# Fitting a nanobody to a bacterial sorting domain

A surface that mixes oily and charged side chains sets a binder two tasks: to cover the hydrophobic groups closely, and to leave nearby charges with water or a suitable partner. This site posed that problem on a secretion system C-terminal sorting domain-containing protein from unclassified Bacteroidota, possibly one domain of a larger chain. All structures and outcomes here were computed, so experiments might show different effects on binding.

Target sequence: MSYNITFGINVITTGNENIFTEKQNISVFPNPSVTHTTINFSNPNNERFSLIIFNPIGQVVSKIDGIKNNSIRINTKDLKSGVYFFQLQNQYGIAGNGKFIRE

Starting nanobody: EVQLVESGGGLVQPGGSLRLSCAASDYTFSLYDMGWYRQAPGKGREFVAAITSGGRTIYADSVKGRFTISRDNSKNTVYLQMNSLRAEDTAVYYCAAITDSGEANTYWGQGTQVTVSS

A model of the two together, with the target as the first chain:
Amino acid sequence: MSYNITFGINVITTGNENIFTEKQNISVFPNPSVTHTTINFSNPNNERFSLIIFNPIGQVVSKIDGIKNNSIRINTKDLKSGVYFFQLQNQYGIAGNGKFIRE
Amino acid sequence: EVQLVESGGGLVQPGGSLRLSCAASDYTFSLYDMGWYRQAPGKGREFVAAITSGGRTIYADSVKGRFTISRDNSKNTVYLQMNSLRAEDTAVYYCAAITDSGEANTYWGQGTQVTVSS
């Protein structure tokens, strides 16, 4: 059984836009995750990304640099059950974010 | 901005039950994933349970089968039914509204004390 939680909701800040993120194109599968999950995102300009994963308390639990494709597979086996956030970053700042569940 | 107010904590004997409530001030409550976390004295805050906006529930291994999270979107409220309480469940319990908007991504309540002692 697979379950996707997609943060397709745009970052709601002043002005109701985020010019550095295309959150509506981010998907996470499988979600919930048990051992692995894959984050898919738009990369039409073939940019290099970093990924930071953190828990709702704000603790960073993983960092992955040098992402050049439009997807990244994450090992979640050692994460405890819970909700996790992630941020995709490029040279201009935050390019996208999302959430997944580790079962 | 979301304001969260927990209630329902108290003193209870081992094996007893409590029901925690968390009322949210935000009319967009139905869009949030909601969670319960707890913190015992001298320990870090830890995950207890979450319920997604779509109603899927997730539990920490230590509480599975004993705790049930639920939500009532018409009342902007999330609940934690805690059964078969044990001394190790003693903690301040915090409600969390978990969003992907803004830099913080999580809003926290003030907490409610649960004490399990004989």

Numbering runs sequentially along each chain rather than following an antibody scheme. At the start, the binder's CDR3 lay against target P56, V83 and F85, and its framework against target P56, I57, S81 and G82. Binder I58 covered target I101, while binder D33 and R56 formed salt bridges with target K99 and E103, respectively. Each round edited the current lead, initially this design, and was judged against it.

## CDR3 and the salt bridges

Round 1 made the CDR3 edit N105Y, which scored level with the current lead. The asparagine had rested on target F85. In a shifted pose, the tyrosine reached target I5, F54, F85 and N97, hydrogen bonding to the last. The wider contact brought no net gain, and the edit was dropped.

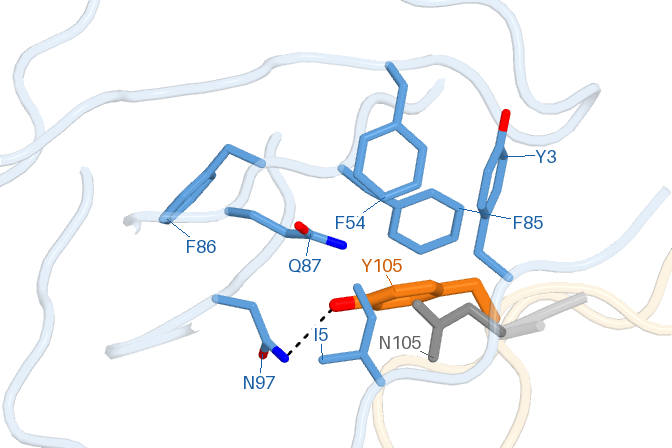
N105Y near target F54, F85 and N97, with the old side chain gray, the new one orange and target residues blue. Only one of the repeated predictions is pictured each time, with dashes for its possible hydrogen bonds; the text goes by what most predictions agree on, which may be fewer bonds.

Round 2 combined D33Q in CDR1 with T106L in CDR3, and ranked far lower. Glutamine removed the charge that had paired with target K99, and leucine replaced a threonine lying against target P56. The complex could no longer be placed reliably, and either edit might have been responsible.

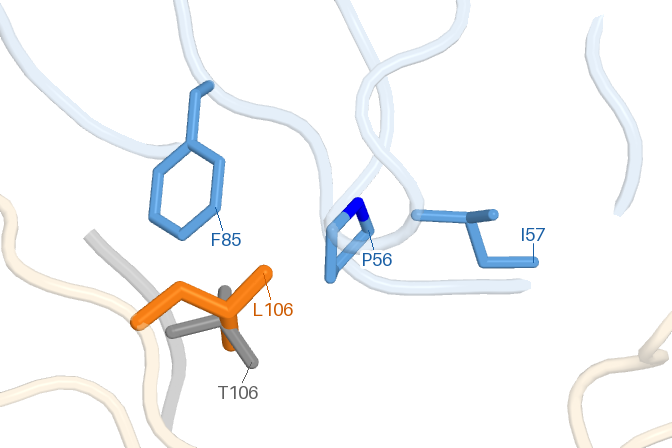
T106L laid onto the earlier pose, beside target P56, I57 and F85.

In round 3, T106L alone also scored far below the current lead, again without a dependable pose. This edit was therefore damaging by itself. Leucine is larger than threonine and lacks its hydroxyl, so the spot beside target P56 may have needed a small side chain, a polar one, or both.

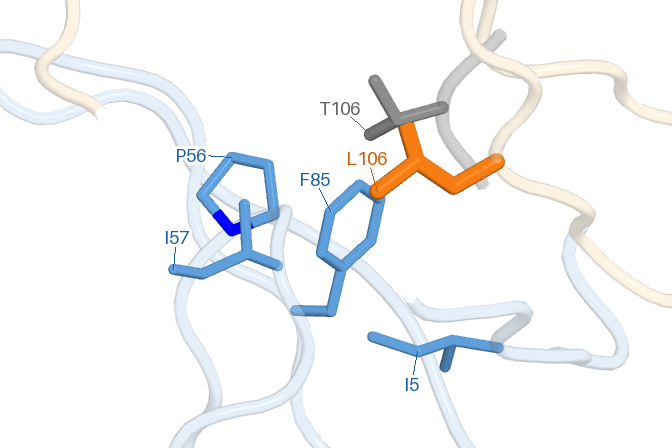
T106L with target I5, P56, I57 and F85.

Round 4 tried N105F, and the ranking hardly moved. As the pose shifted, the phenylalanine met target N4 instead of F85, and binder W108 lost its contact with target P56. Neither aromatic ring had offered an advantage here, so the asparagine stayed.

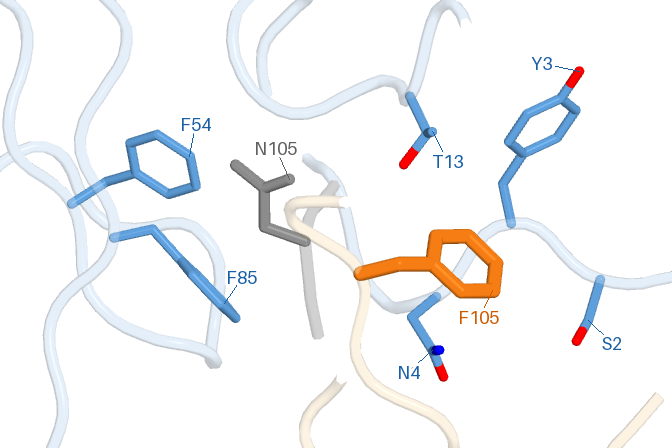
N105F with target N4, F54 and F85 among the surrounding residues.

Round 5 paired R56Y in CDR2 with I98S in CDR3, a combination far inferior by the score. The arginine had touched target P32 as well as pairing with target E103, and the isoleucine had covered target V83 and F85. No trustworthy pose emerged. Losing either the salt bridge or the hydrophobic cover could have explained that.

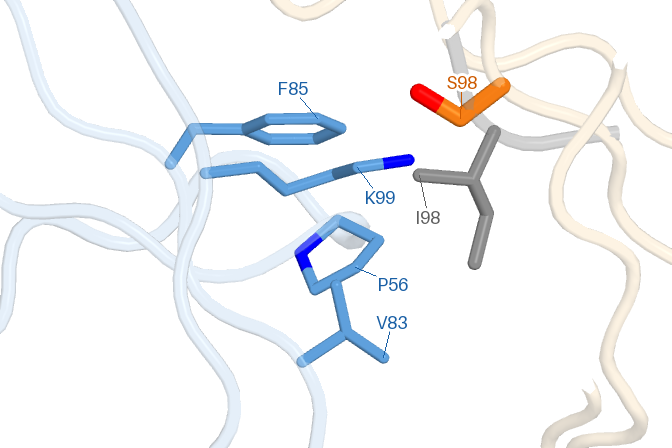
I98S laid onto the earlier pose, near target P56, V83, F85 and K99.

With N105E, round 6 scored above the current lead and replaced it. The pose shifted, and the glutamate only grazed target F85, where the asparagine had packed. These contacts did not explain the gain, though the three edits at this position together suggested that it was not an important packing site.

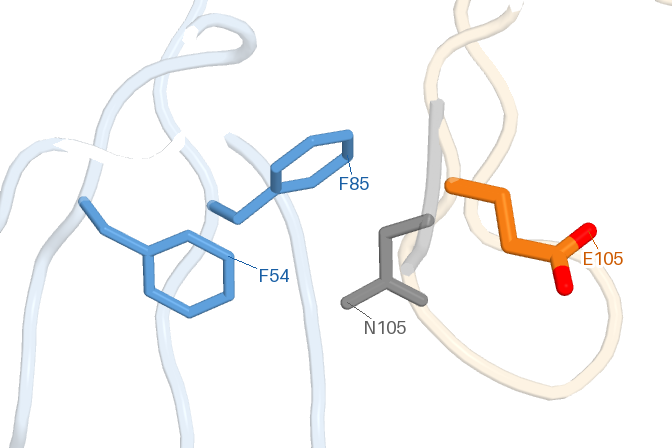
N105E beside target F54 and F85.

Round 7 introduced D33T, which ranked far lower. Threonine could not reproduce the aspartate's salt bridge with target K99, and the binder had no convincing placement. Both neutral replacements tried here had appeared in designs that fell sharply, but this one stood alone, making it the clearer evidence that the lysine needed an acidic partner.

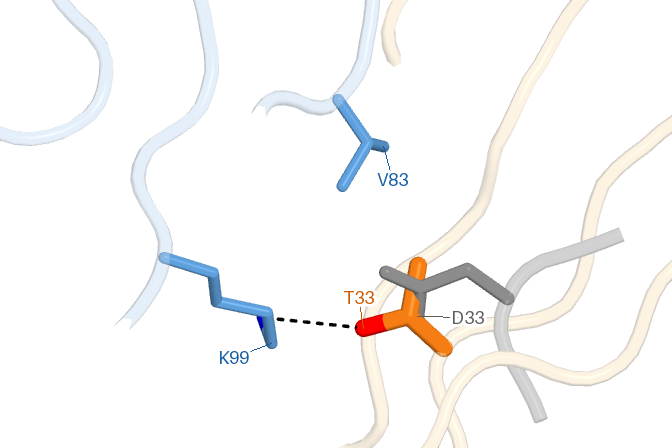
D33T near target V83 and K99.

## The hydrophobic patches under CDR3 and CDR2

Round 8 made two CDR3 edits, I98Y and T99W, and was inferior by the score. Binder I98 had by then been touching target P56, V83 and F85. Tyrosine kept P56 and V83 but exchanged F85 for target K99, while the tryptophan, like the threonine before it, only brushed F85. Poorer coverage of that ring was a plausible cause, although the edits were not separated.

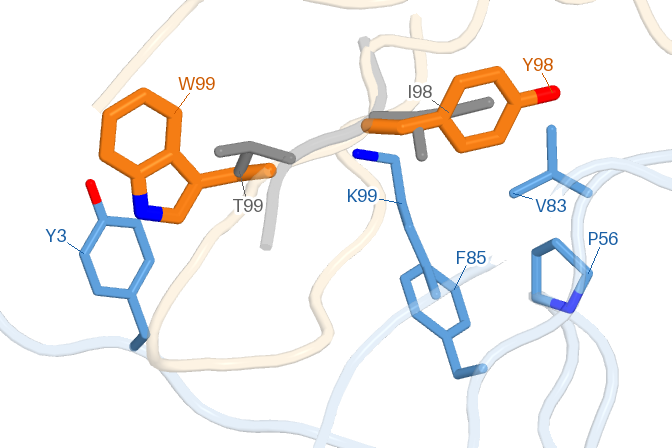
I98Y and T99W near target V83, F85 and K99, with the old binder laid onto the new pose.

The CDR2 edit I58L, in round 9, scored far below the current lead. Isoleucine had fitted against target S81 and I101, whereas the leucine variant found no reliable pose. The two side chains have the same size and similar hydrophobicity but branch at different carbons, so shape probably mattered here.

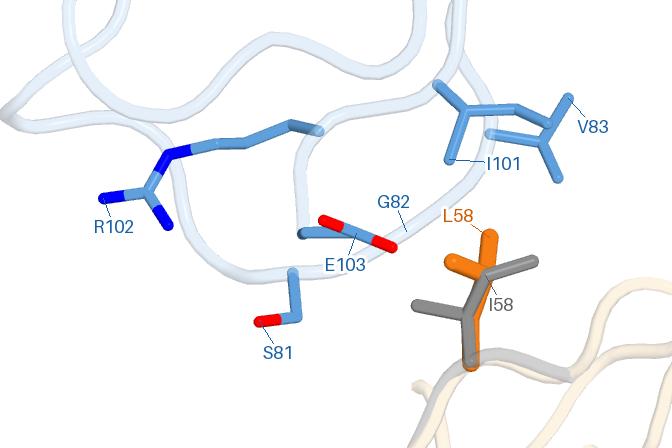
I58L laid onto the earlier pose, near target S81, G82 and I101.

Round 10 combined I58N with I98S and ranked far lower too. Polar side chains replaced the isoleucines covering target S81 and I101 on one side and target P56, V83 and F85 on the other. The placement became uncertain, as might follow from losing hydrophobic packing, but neither edit's share could be determined.

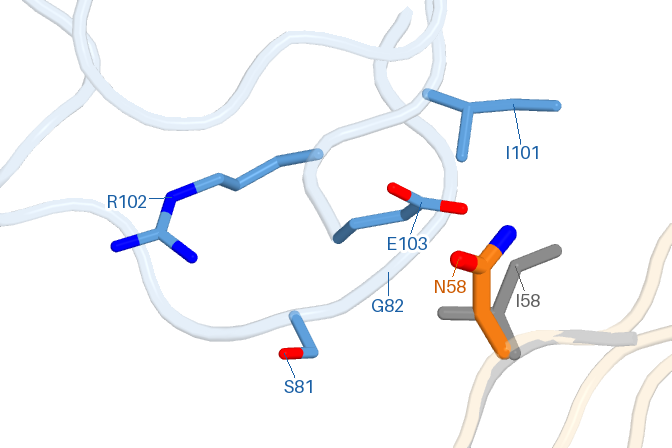
I58N laid onto the earlier pose, beside target S81, G82 and I101.

In round 11, the CDR3 edit A104P proved far superior by the score and gave the new current lead. Proline kept the alanine's contacts with target F54 and F85 and added target N97. Further along the loop, binder D100 gained packing against target G98 and a hydrogen bond to the backbone of target K99. Proline packs well on aromatic rings and restricts its own backbone, so it may have both filled the patch and held CDR3 in a useful shape.

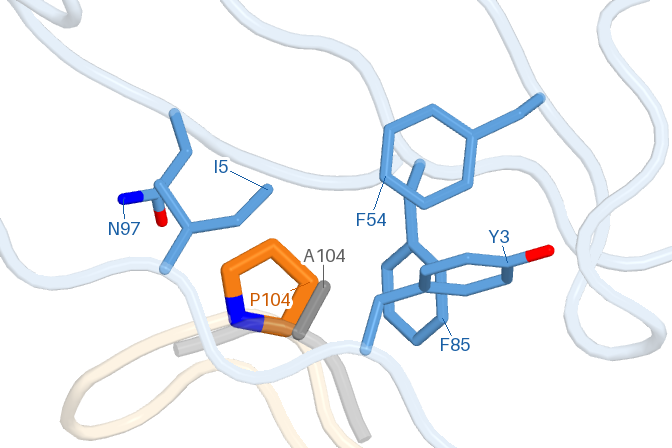
A104P with target F54, F85 and N97.

Round 12 joined R56Y to the CDR3 edit E103L; the pair scored above the current lead and was carried forward. Tyrosine kept the contact with target P32, added target I101, and replaced the salt bridge to target E103 with a hydrogen bond. The binder's own E103 had only skimmed target I5, T6 and N97, and the leucine made no lasting contact.

The tyrosine's mix of ring and hydroxyl looked well suited to its surroundings, but the credit belonged to the pair. Its acceptance here also cast suspicion on I98S in round 5, although the rest of the binder had since changed.

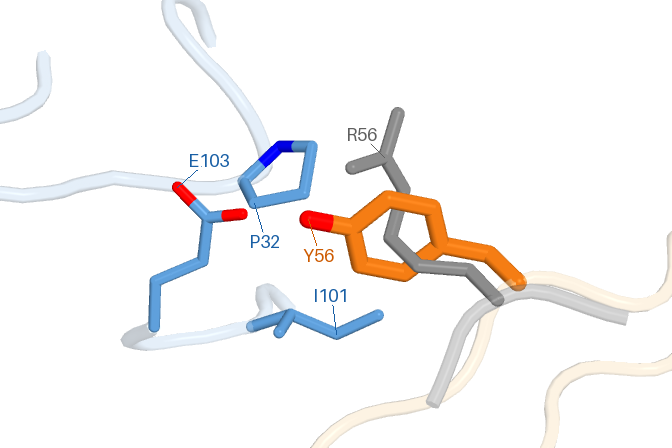
R56Y with target P32, I101 and E103.

## Loop positions around the rim

Round 13 placed G54D in CDR2 and scored about even with the current lead. Neither glycine nor aspartate held a contact with the target, so the added charge apparently had nothing to engage. The edit was not kept.

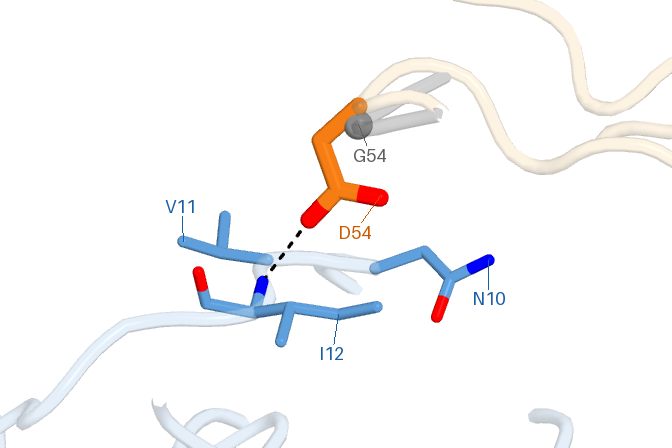
G54D with target N10, V11 and I12, the old binder laid onto the new pose.

Round 14 tested G102N in CDR3, which ranked lower. Both residues made only glancing contact with target N97, but their neighbors changed. Binder T99 gained a backbone hydrogen bond to target K99, while binder I98 left target P56, and binder D100 lost both its packing on target G98 and its bond to the K99 backbone. Glycine's flexibility may have allowed a loop shape that asparagine disfavored.

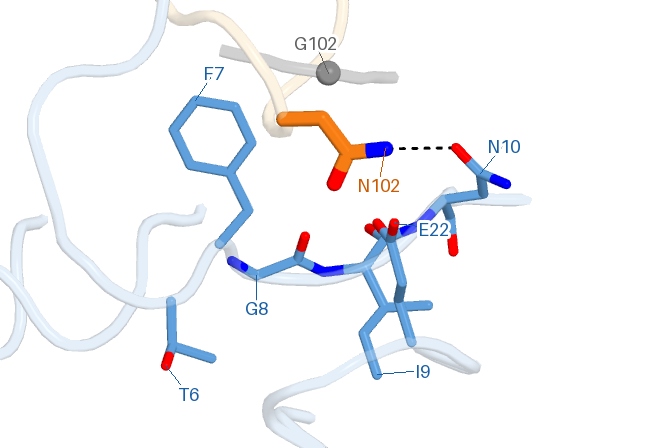
G102N with target T6, F7 and G8 among the residues nearby.

In round 15, G54D together with T99L was far inferior by the score. Binder position 54 remained out of contact, and the leucine touched target F85 as lightly as threonine had. However, binder D100 again lost its hold on target G98 and the K99 backbone. Since G54D alone had been neutral, T99L was the likelier cause, perhaps by disturbing the loop.

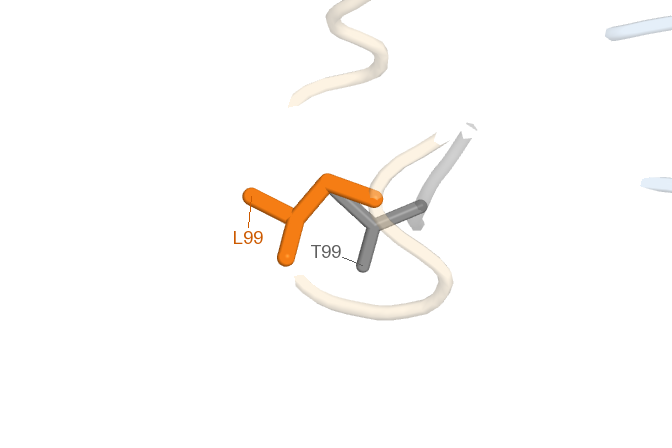
T99L, with no target residue close enough to be drawn.

The CDR1 edit L31D, in round 16, left the score essentially unchanged and was set aside. Neither side chain made steady contact with the target, which probably explained why such a large change in chemistry mattered so little.

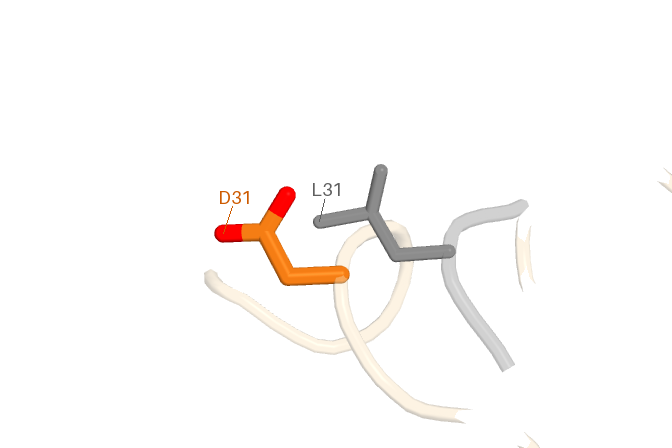
L31D, with no target residue near enough to show.

Round 17 made the CDR2 edits T52Y and I58Y, and scored far below the current lead. The threonine had just reached target I101, and the isoleucine had lain against target S81, G82 and I101. With two tyrosines, no dependable pose was found. Crowding was a possible reason, though neither edit was tested alone.

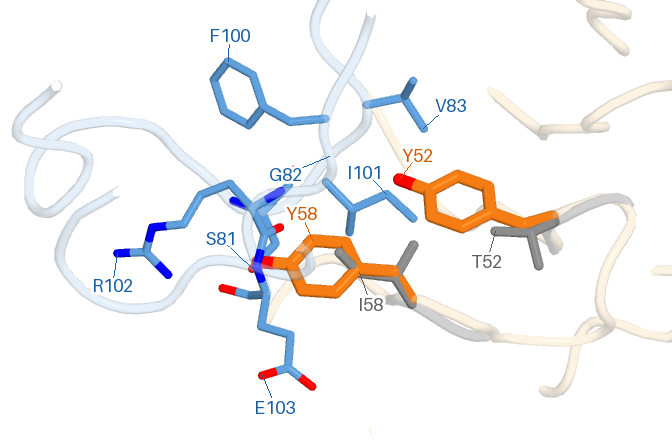
I58Y and T52Y laid onto the earlier pose, near target S81, G82, V83 and I101.

## What this target wants from a binder

The best design was the one from round 12, carrying R56Y, E103L, A104P and N105E. It ranked far higher than the start, and its interface was predicted with confidence.

Final nanobody: EVQLVESGGGLVQPGGSLRLSCAASDYTFSLYDMGWYRQAPGKGREFVAAITSGGYTIYADSVKGRFTISRDNSKNTVYLQMNSLRAEDTAVYYCAAITDSGLPETYWGQGTQVTVSS

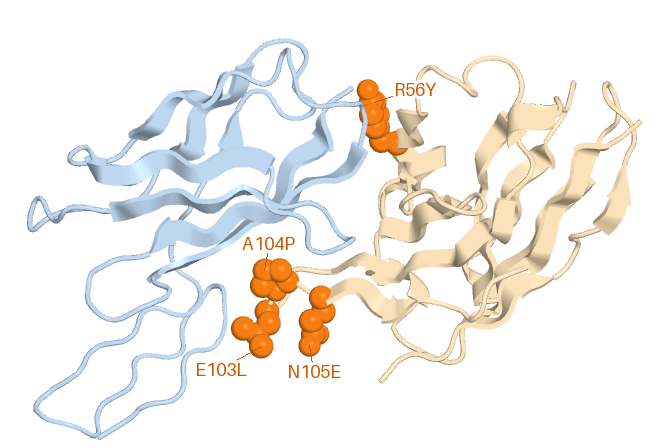
The final complex, with the target pale blue, the binder pale orange and side chains that differ from the start as orange spheres.

The predictions favor acidic partners for target K99. Binder D33 and D100 both formed salt bridges with it in the final model, and D100 also hydrogen bonded to its backbone.

Around that lysine, they favor compact hydrophobic side chains: binder I58 against target S81, G82 and I101; binder I98 over target P56, V83 and F85; and binder P104 on target F54, F85 and N97. Binder T106 supplied a small polar group that hydrogen bonded to the backbone of target P56. Framework residues Y37, R45, F47 and W108, never edited, completed the packing around target P56, I57, S81 and G82.

At the edges, the models favor glutamate at binder position 105 and, as a pair, tyrosine at 56 with leucine at 103. Aspartate at binder position 31 or 54 made little difference alone. The predictions argue against neutralizing binder D33, replacing either isoleucine, or enlarging binder T106. They also discourage larger side chains at binder T99 and G102, which hardly touched the target but appeared to shape the loop that did.